Engineer: The target is an anti-sigma factor antagonist from Bacillota.

Target sequence: MFFDARSHKKTPSDRLFRPASATIGINSGLGERMDIQYLRKGQELYLYLSGELDEHSVAALRGRTDALIDENAGLSRAVFNLAGVRFMDSTGIGFLMGRYKKLSRYGIGMALEAPDQNADKILTMSGIYSLMPKV

Starting minibinder: MTKEELEERALEIIERHVDDGKSFDEVWEESGAELLMLFREALKEEDPDISEKEAGLKAFERIEEKYLEFKEAQ

Folding the sequences together gives this model.
């Protein structure tokens, strides 16, 4: 990506690349926070989740991730990086299943990356890797 | 469990959600993992050589198909 070095107070929207992060602050009875960062690499969208993936976080996270998917045309795959996910329960699994269904509707593949030991156990027991492989 | 027992359990779950007026999205997010496990295991009983990817995709399709069957029967 190239910028005109002599920009005359152009808006940030003139840039070809936009590294972005989104922090989803969720006020819950558990006091947990859920952050999302993303990066597009060609036809792949990487979504980096951090925090707890449970009933207190999924509603906001669903909206944000769905918007990111909708804003990115021409994707072949979305990769959900779980390295920062400290806790996941059945509601969190449901969130991932819902994203799979949305992506599948668009013909976009889904994969999971870097779950910790506890998350990997839950994901394995649920059978979710049959739909979204661990990469 | 036998293929038939696995499928019967899965159909019970789907029917209960449909009776509760839930959309497929709600069924999928609330019970999709359990349904996936049940139908995947039934598919593996039917075809032990089925790949994990194919089992997952076929199970997903069967879950939606059965949801629609119950929904249309109401």

Analyst: Every structure and outcome here is computed by a prediction model, with nothing measured in a lab.

Engineer: In the binder's helix 2, A33 lightly touches the target's I93, M97 and S126. What does A33->V do?

Analyst: The variant ranks far worse, and the model cannot place it reliably on the target. Valine branches right beside the backbone, which may suit this helical site poorly. The start remains the working design.

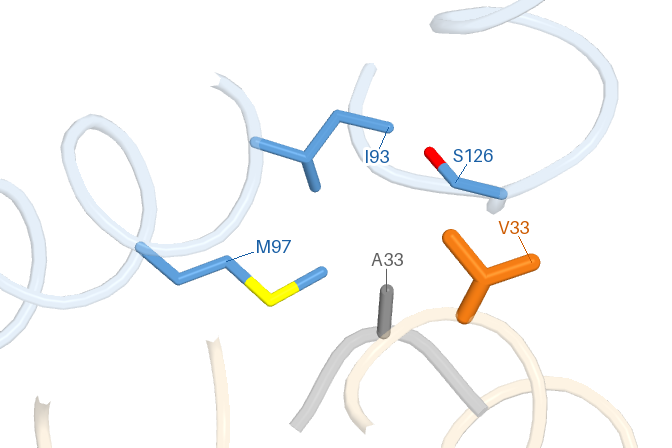
A33->V near target I93, M97 and S126, with the old side chain gray, the new one orange and target residues blue. Only one of the repeated predictions is pictured each time, with dashes for its possible hydrogen bonds; the text follows the consensus of the predictions, so the two can differ.

Engineer: Binder E29 forms a salt bridge with target R62 and lies against G94 and G98, while binder E52, in helix 3, grazes target S130. What about E29->N with E52->F?

Analyst: Predicted binding is much weaker, with no dependable bound arrangement. Shorter, neutral asparagine cannot keep the salt bridge, a plausible cause, though the phenylalanine may share the blame.

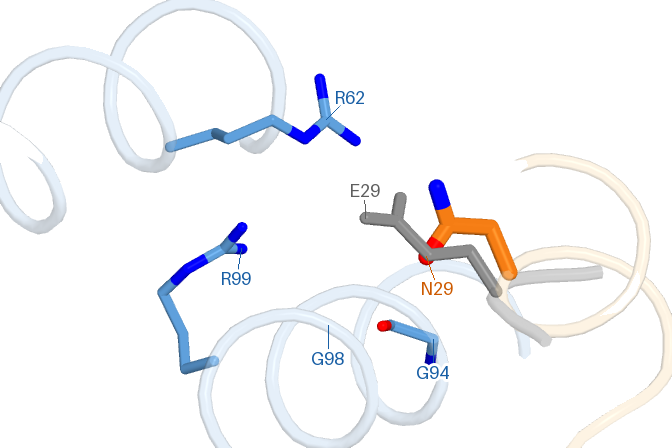
E29->N laid onto the earlier design's pose, near target R62, G94, G98 and R99.

Engineer: And L57->I in helix 3, where the leucine brushes target Y100 and L131?

Analyst: It ranks about the same and is not kept. Isoleucine brushes only L131, and contacts this light probably make the branching unimportant.

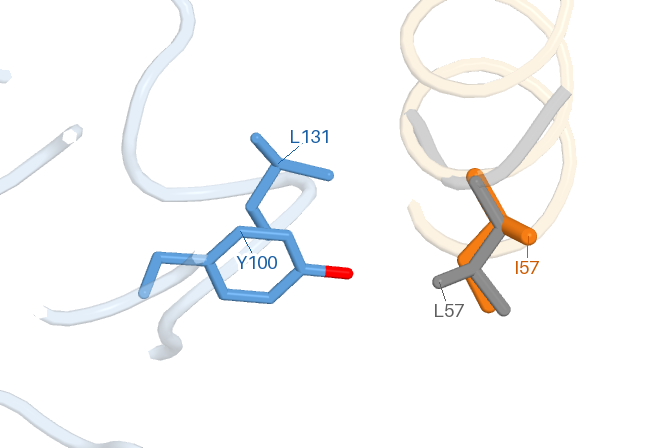
L57->I beside target Y100 and L131.

Engineer: R40, in the binder's helix 2, rests against target S130. How does R40->M fare?

Analyst: The modelled interaction gets stronger, so M40 enters the working design. Methionine rests on the same serine, so the contacts don't explain the gain. An uncharged side chain may simply suit this spot better.

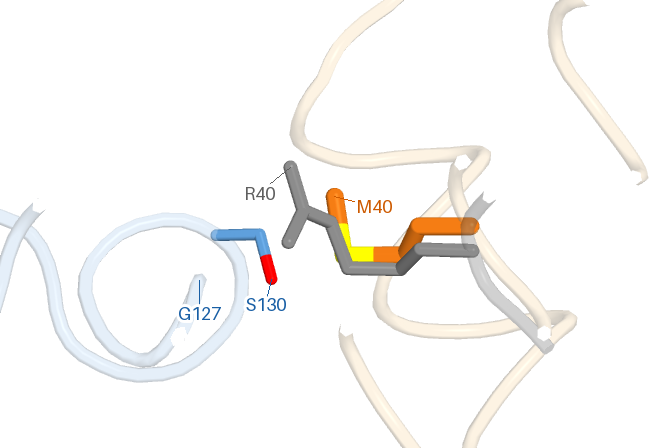
R40->M beside target G127 and S130.

Engineer: Binder W28 hydrogen-bonds to the backbone of target M97 and presses against M97, K101 and L131. What if W28->Y comes with M40->H, at the contact with target S130?

Analyst: That variant ranks far lower. Tyrosine keeps M97 and K101 but loses L131 and the hydrogen bond, and histidine only skims S130. Some contacts appear elsewhere, but binder D25 loses its salt bridge to target K101, and binder E29 leaves the target's two glycines. Neither replacement can be blamed alone.

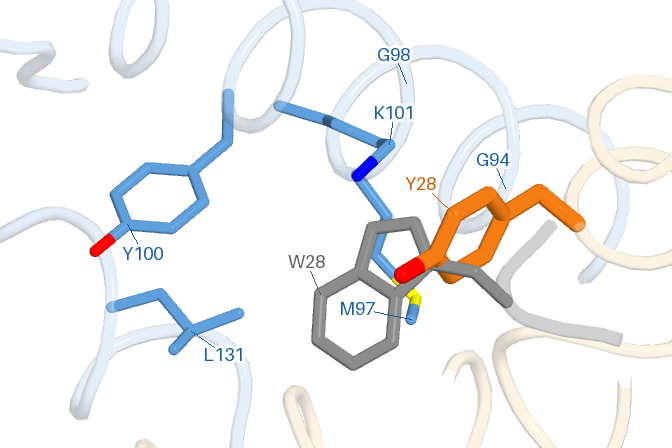
W28->Y among target residues including M97, K101 and L131.

Engineer: With binder D25 bridging to target K101, and binder L36 in helix 2 against target L131, what comes of D25->W plus L36->K?

Analyst: The pair is predicted to be very harmful, leaving no trustworthy complex. It removes a charge pair and puts a charge beside a hydrophobic patch, and either could be responsible.

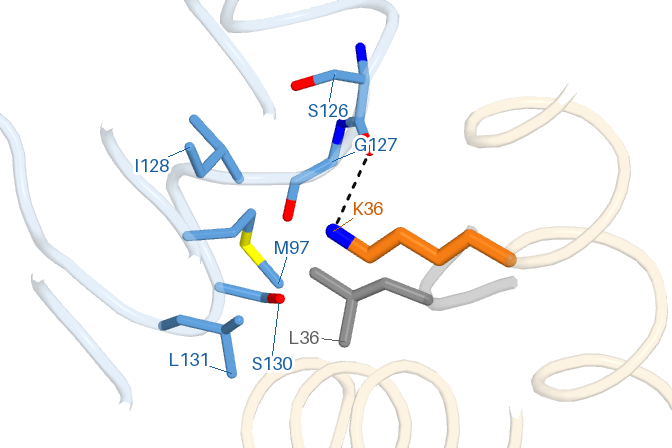
L36->K near target M97, I128 and L131.

Engineer: Take E29->L with G56->Y. The glutamate pairs with target R62, and the glycine, in helix 3, just reaches target S130 and L131.

Analyst: The modelled interaction gets much weaker, and the binder's placement is uncertain. Leucine cannot pair with arginine, and tyrosine may not fit where there was only glycine.

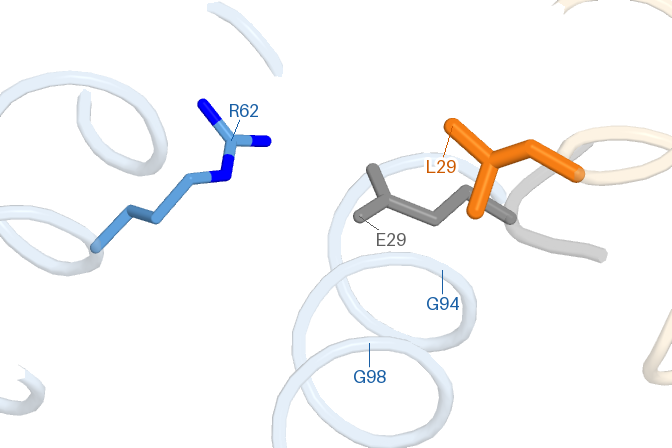
E29->L laid onto the earlier design's pose, near target R62, G94 and G98.

Engineer: What about D25->S and L36->M, again at the contacts with target K101 and L131?

Analyst: This ranks far worse, with no convincing bound position. Serine gives up the charge, and flexible methionine may fit the patch less well than leucine, but their effects can't be separated.

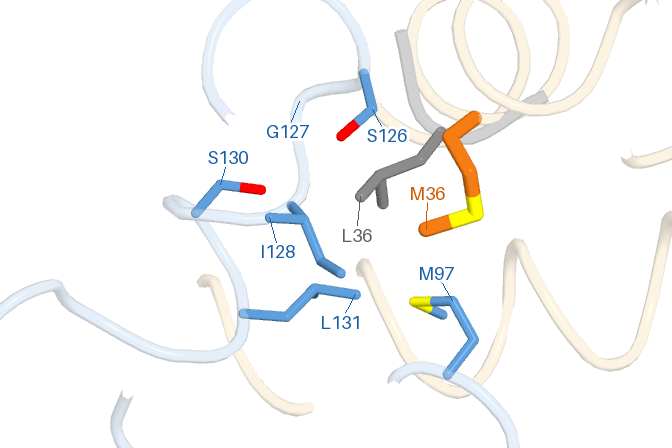
L36->M near target M97, I128 and L131.

Engineer: Suppose A33->M is combined with L57->H. The alanine has only light contact with target I93, M97 and S126, as does the leucine with target Y100 and L131.

Analyst: Predicted binding is stronger, and both join M40 in the working design. M33 settles against target I93, S126 and I128, while H57 only grazes target Y100, S130 and L131. Binder L36 and M40 also gain contacts, with target I128 and G127 respectively. An unbranched methionine plausibly reaches space that alanine and valine cannot, although it isn't tested alone.

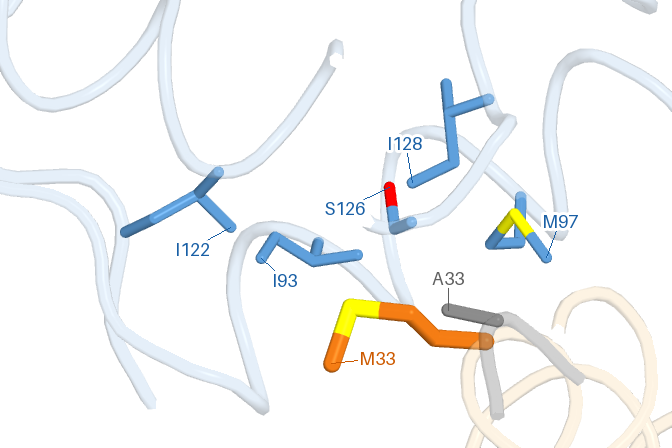
A33->M among target I93, M97, I122, S126 and I128.

Engineer: How about W28->L with K58->R? The tryptophan has its backbone hydrogen bond and its packing against target M97, K101 and L131. The lysine, in helix 3, has no lasting target contact.

Analyst: The variant ranks far higher, and both replacements are carried forward. L28 sits against target G94 and M97, while R58 stays out of steady contact. Binder D25 switches its salt bridge from target K101 to R99 and also meets R62. Binder E29 trades the target's glycines for V58.

Glycine leaves a shallow spot on a helix, and a smaller hydrophobic side chain may let the binder seat differently there. That suggests L28 matters more, without isolating it. The tryptophan's hydrogen bond is evidently dispensable in this design.

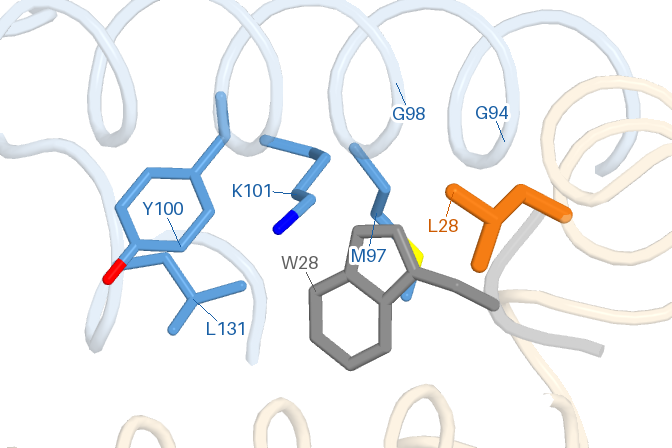
W28->L among target residues including G94, M97 and K101.

Engineer: With that leucine on target G94 and M97, what does L28->I do?

Analyst: It ranks lower, so leucine stays. Isoleucine holds M97 but loses G94, and binder D25 and E29 lose their new contacts with target R62, R99 and V58. The two side chains are the same size, so the position of the branch probably matters.

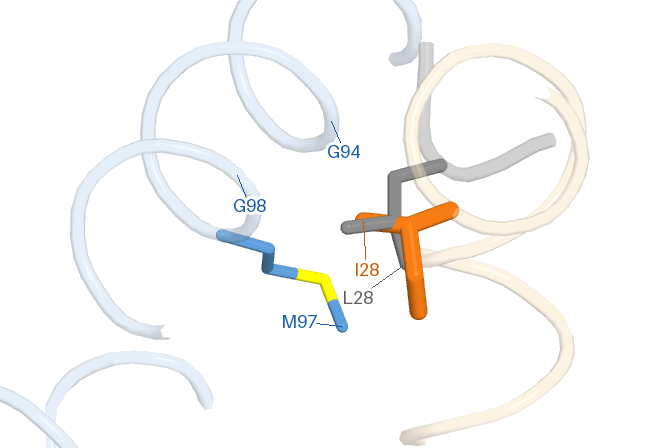
L28->I beside target G94, M97 and G98.

Engineer: Binder E29 now touches target V58 and bridges to R62. In the binder's helix 3, E64 lies against target K101 and bridges to it. What happens with E29->V and E64->Q?

Analyst: Predicted binding is far weaker, and no reliable complex emerges. Both replacements remove a negative charge that pairs with the target, so either lost salt bridge could be the cause.

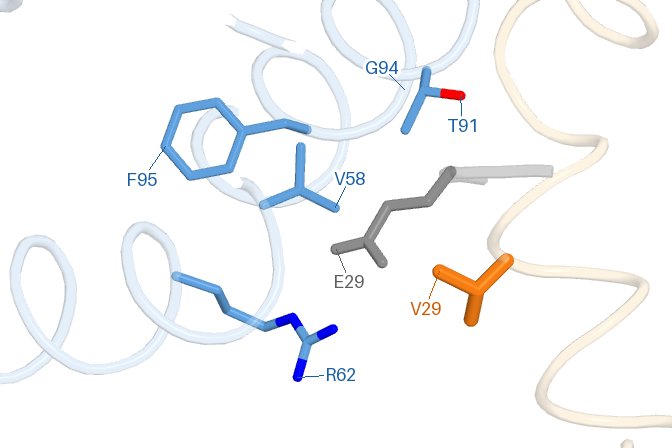
E29->V laid onto the earlier design's pose, near target V58, R62 and F95.

Engineer: And M37->F, where the helix 2 methionine leans on target S126?

Analyst: It is predicted to be harmless, but brings no gain and is not adopted. Phenylalanine makes no persistent contact, suggesting that this touch on S126 contributes little.

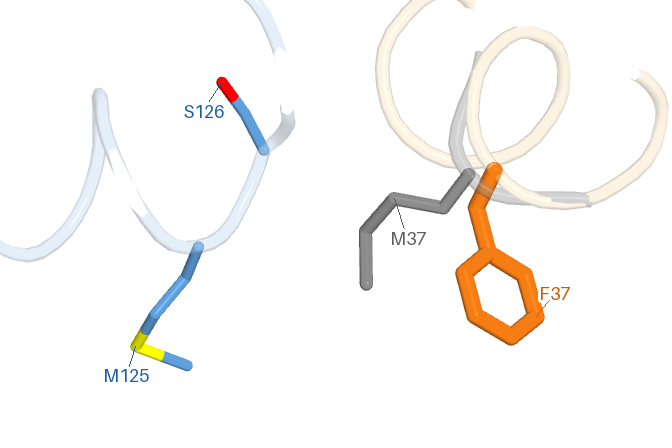
M37->F near target M125 and S126.

Engineer: Binder F24, in helix 2, meets target K101. Binder F60, in helix 3, covers target M97, Y100, K101 and L131. What of F24->A with F60->W?

Analyst: The ranking hardly moves, and the working design stands. Both new residues keep the old partners. Binder L36 and M40 pick up target I128 and G127, while binder E64 loses its hold on K101. Either aromatic seems able to cover this patch, though opposing effects could be cancelling.

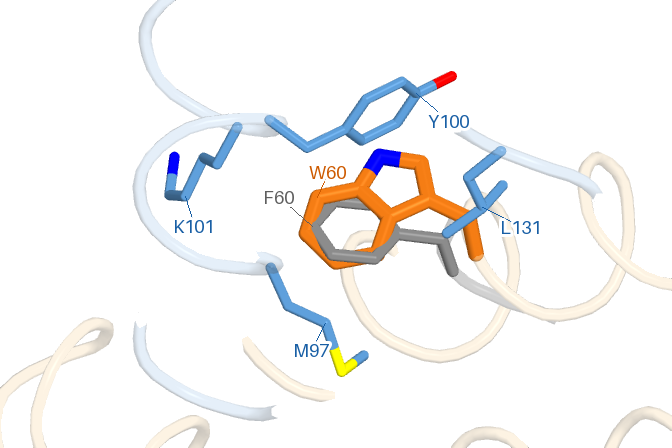
F60->W against target M97, Y100, K101 and L131.

Engineer: What if F24->L accompanies E64->Q? Both old residues touch target K101, the glutamate with a salt bridge.

Analyst: Predicted binding is about the same, and neither is kept. L24 still meets K101, Q64 only skims it, and binder D25 takes up a salt bridge to it. Since E64->Q is tolerated here, E29->V looks the likelier cause of the earlier drop.

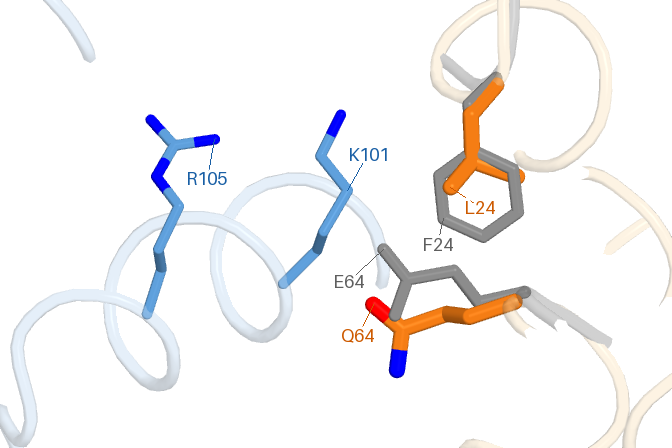
E64->Q and F24->L near target K101 and R105.

Engineer: And F24->I alone, at that same contact with target K101?

Analyst: It ranks about level, so F24 remains. Isoleucine keeps the contact, although binder E64 loses its salt bridge. Neither the ring nor that bridge appears essential.

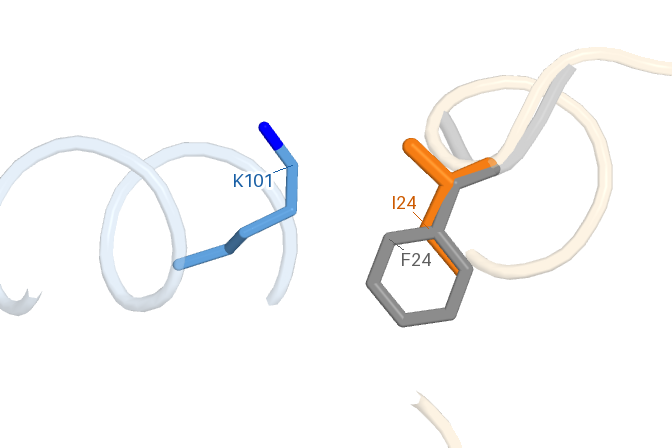
F24->I beside target K101.

Engineer: Binder L36 now nestles against target M97 and L131. How does L36->V do?

Analyst: The modelled interaction gets much weaker. Valine keeps M97 but loses L131, and binder M37 comes off target S126. New contacts from binder E29 to target F95 and binder K53 to target S130 don't compensate. Valine is probably too short to span the patch, and it is less suited to a helix.

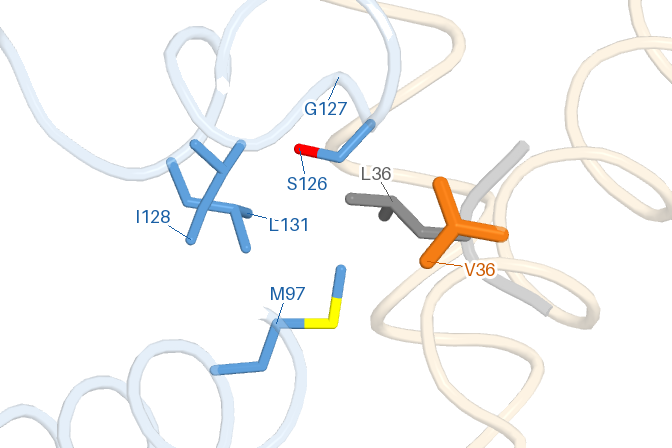
L36->V near target M97, S126 and L131.

Engineer: Which design comes out best overall?

Analyst: The one carrying W28->L, A33->M, R40->M, L57->H and K58->R. It ranks far better than the start, and its interface is predicted with confidence.

Final sequence: MTKEELEERALEIIERHVDDGKSFDEVLEESGMELLMLFMEALKEEDPDISEKEAGHRAFERIEEKYLEFKEAQ

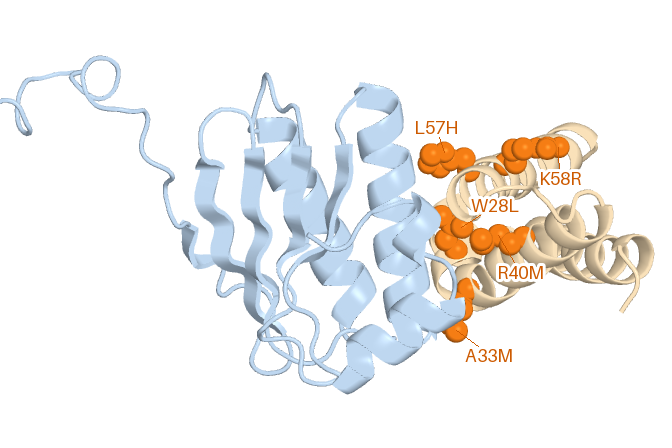
The whole final complex, with the target pale blue, the binder pale orange and side chains that differ from the start as orange spheres.

Engineer: So what does this target want from a binder?

Analyst: The predictions favor well-shaped hydrophobic side chains along the binder's helix 2. That means leucine at 28 against target G94 and M97, and leucine at 36 across target M97 and L131. The best design also has methionine at 33, reaching target S90, I93, I122, M125 and S126, and methionine is preferred to arginine at 40. From helix 3, a large aromatic at 60 covers target M97, Y100, K101 and L131.

Beside this core, the predictions favor keeping binder E29 paired with target R62 and binder D25 with target R99, although both are only ever replaced alongside another residue. Binder positions 24, 37, 57 and 64 appear more forgiving.

They argue against removing those two acids, and against side chains that branch next to the backbone at 28, 33 or 36. Less certainly, they also disfavor a bulky ring at 28 or a charge at 36.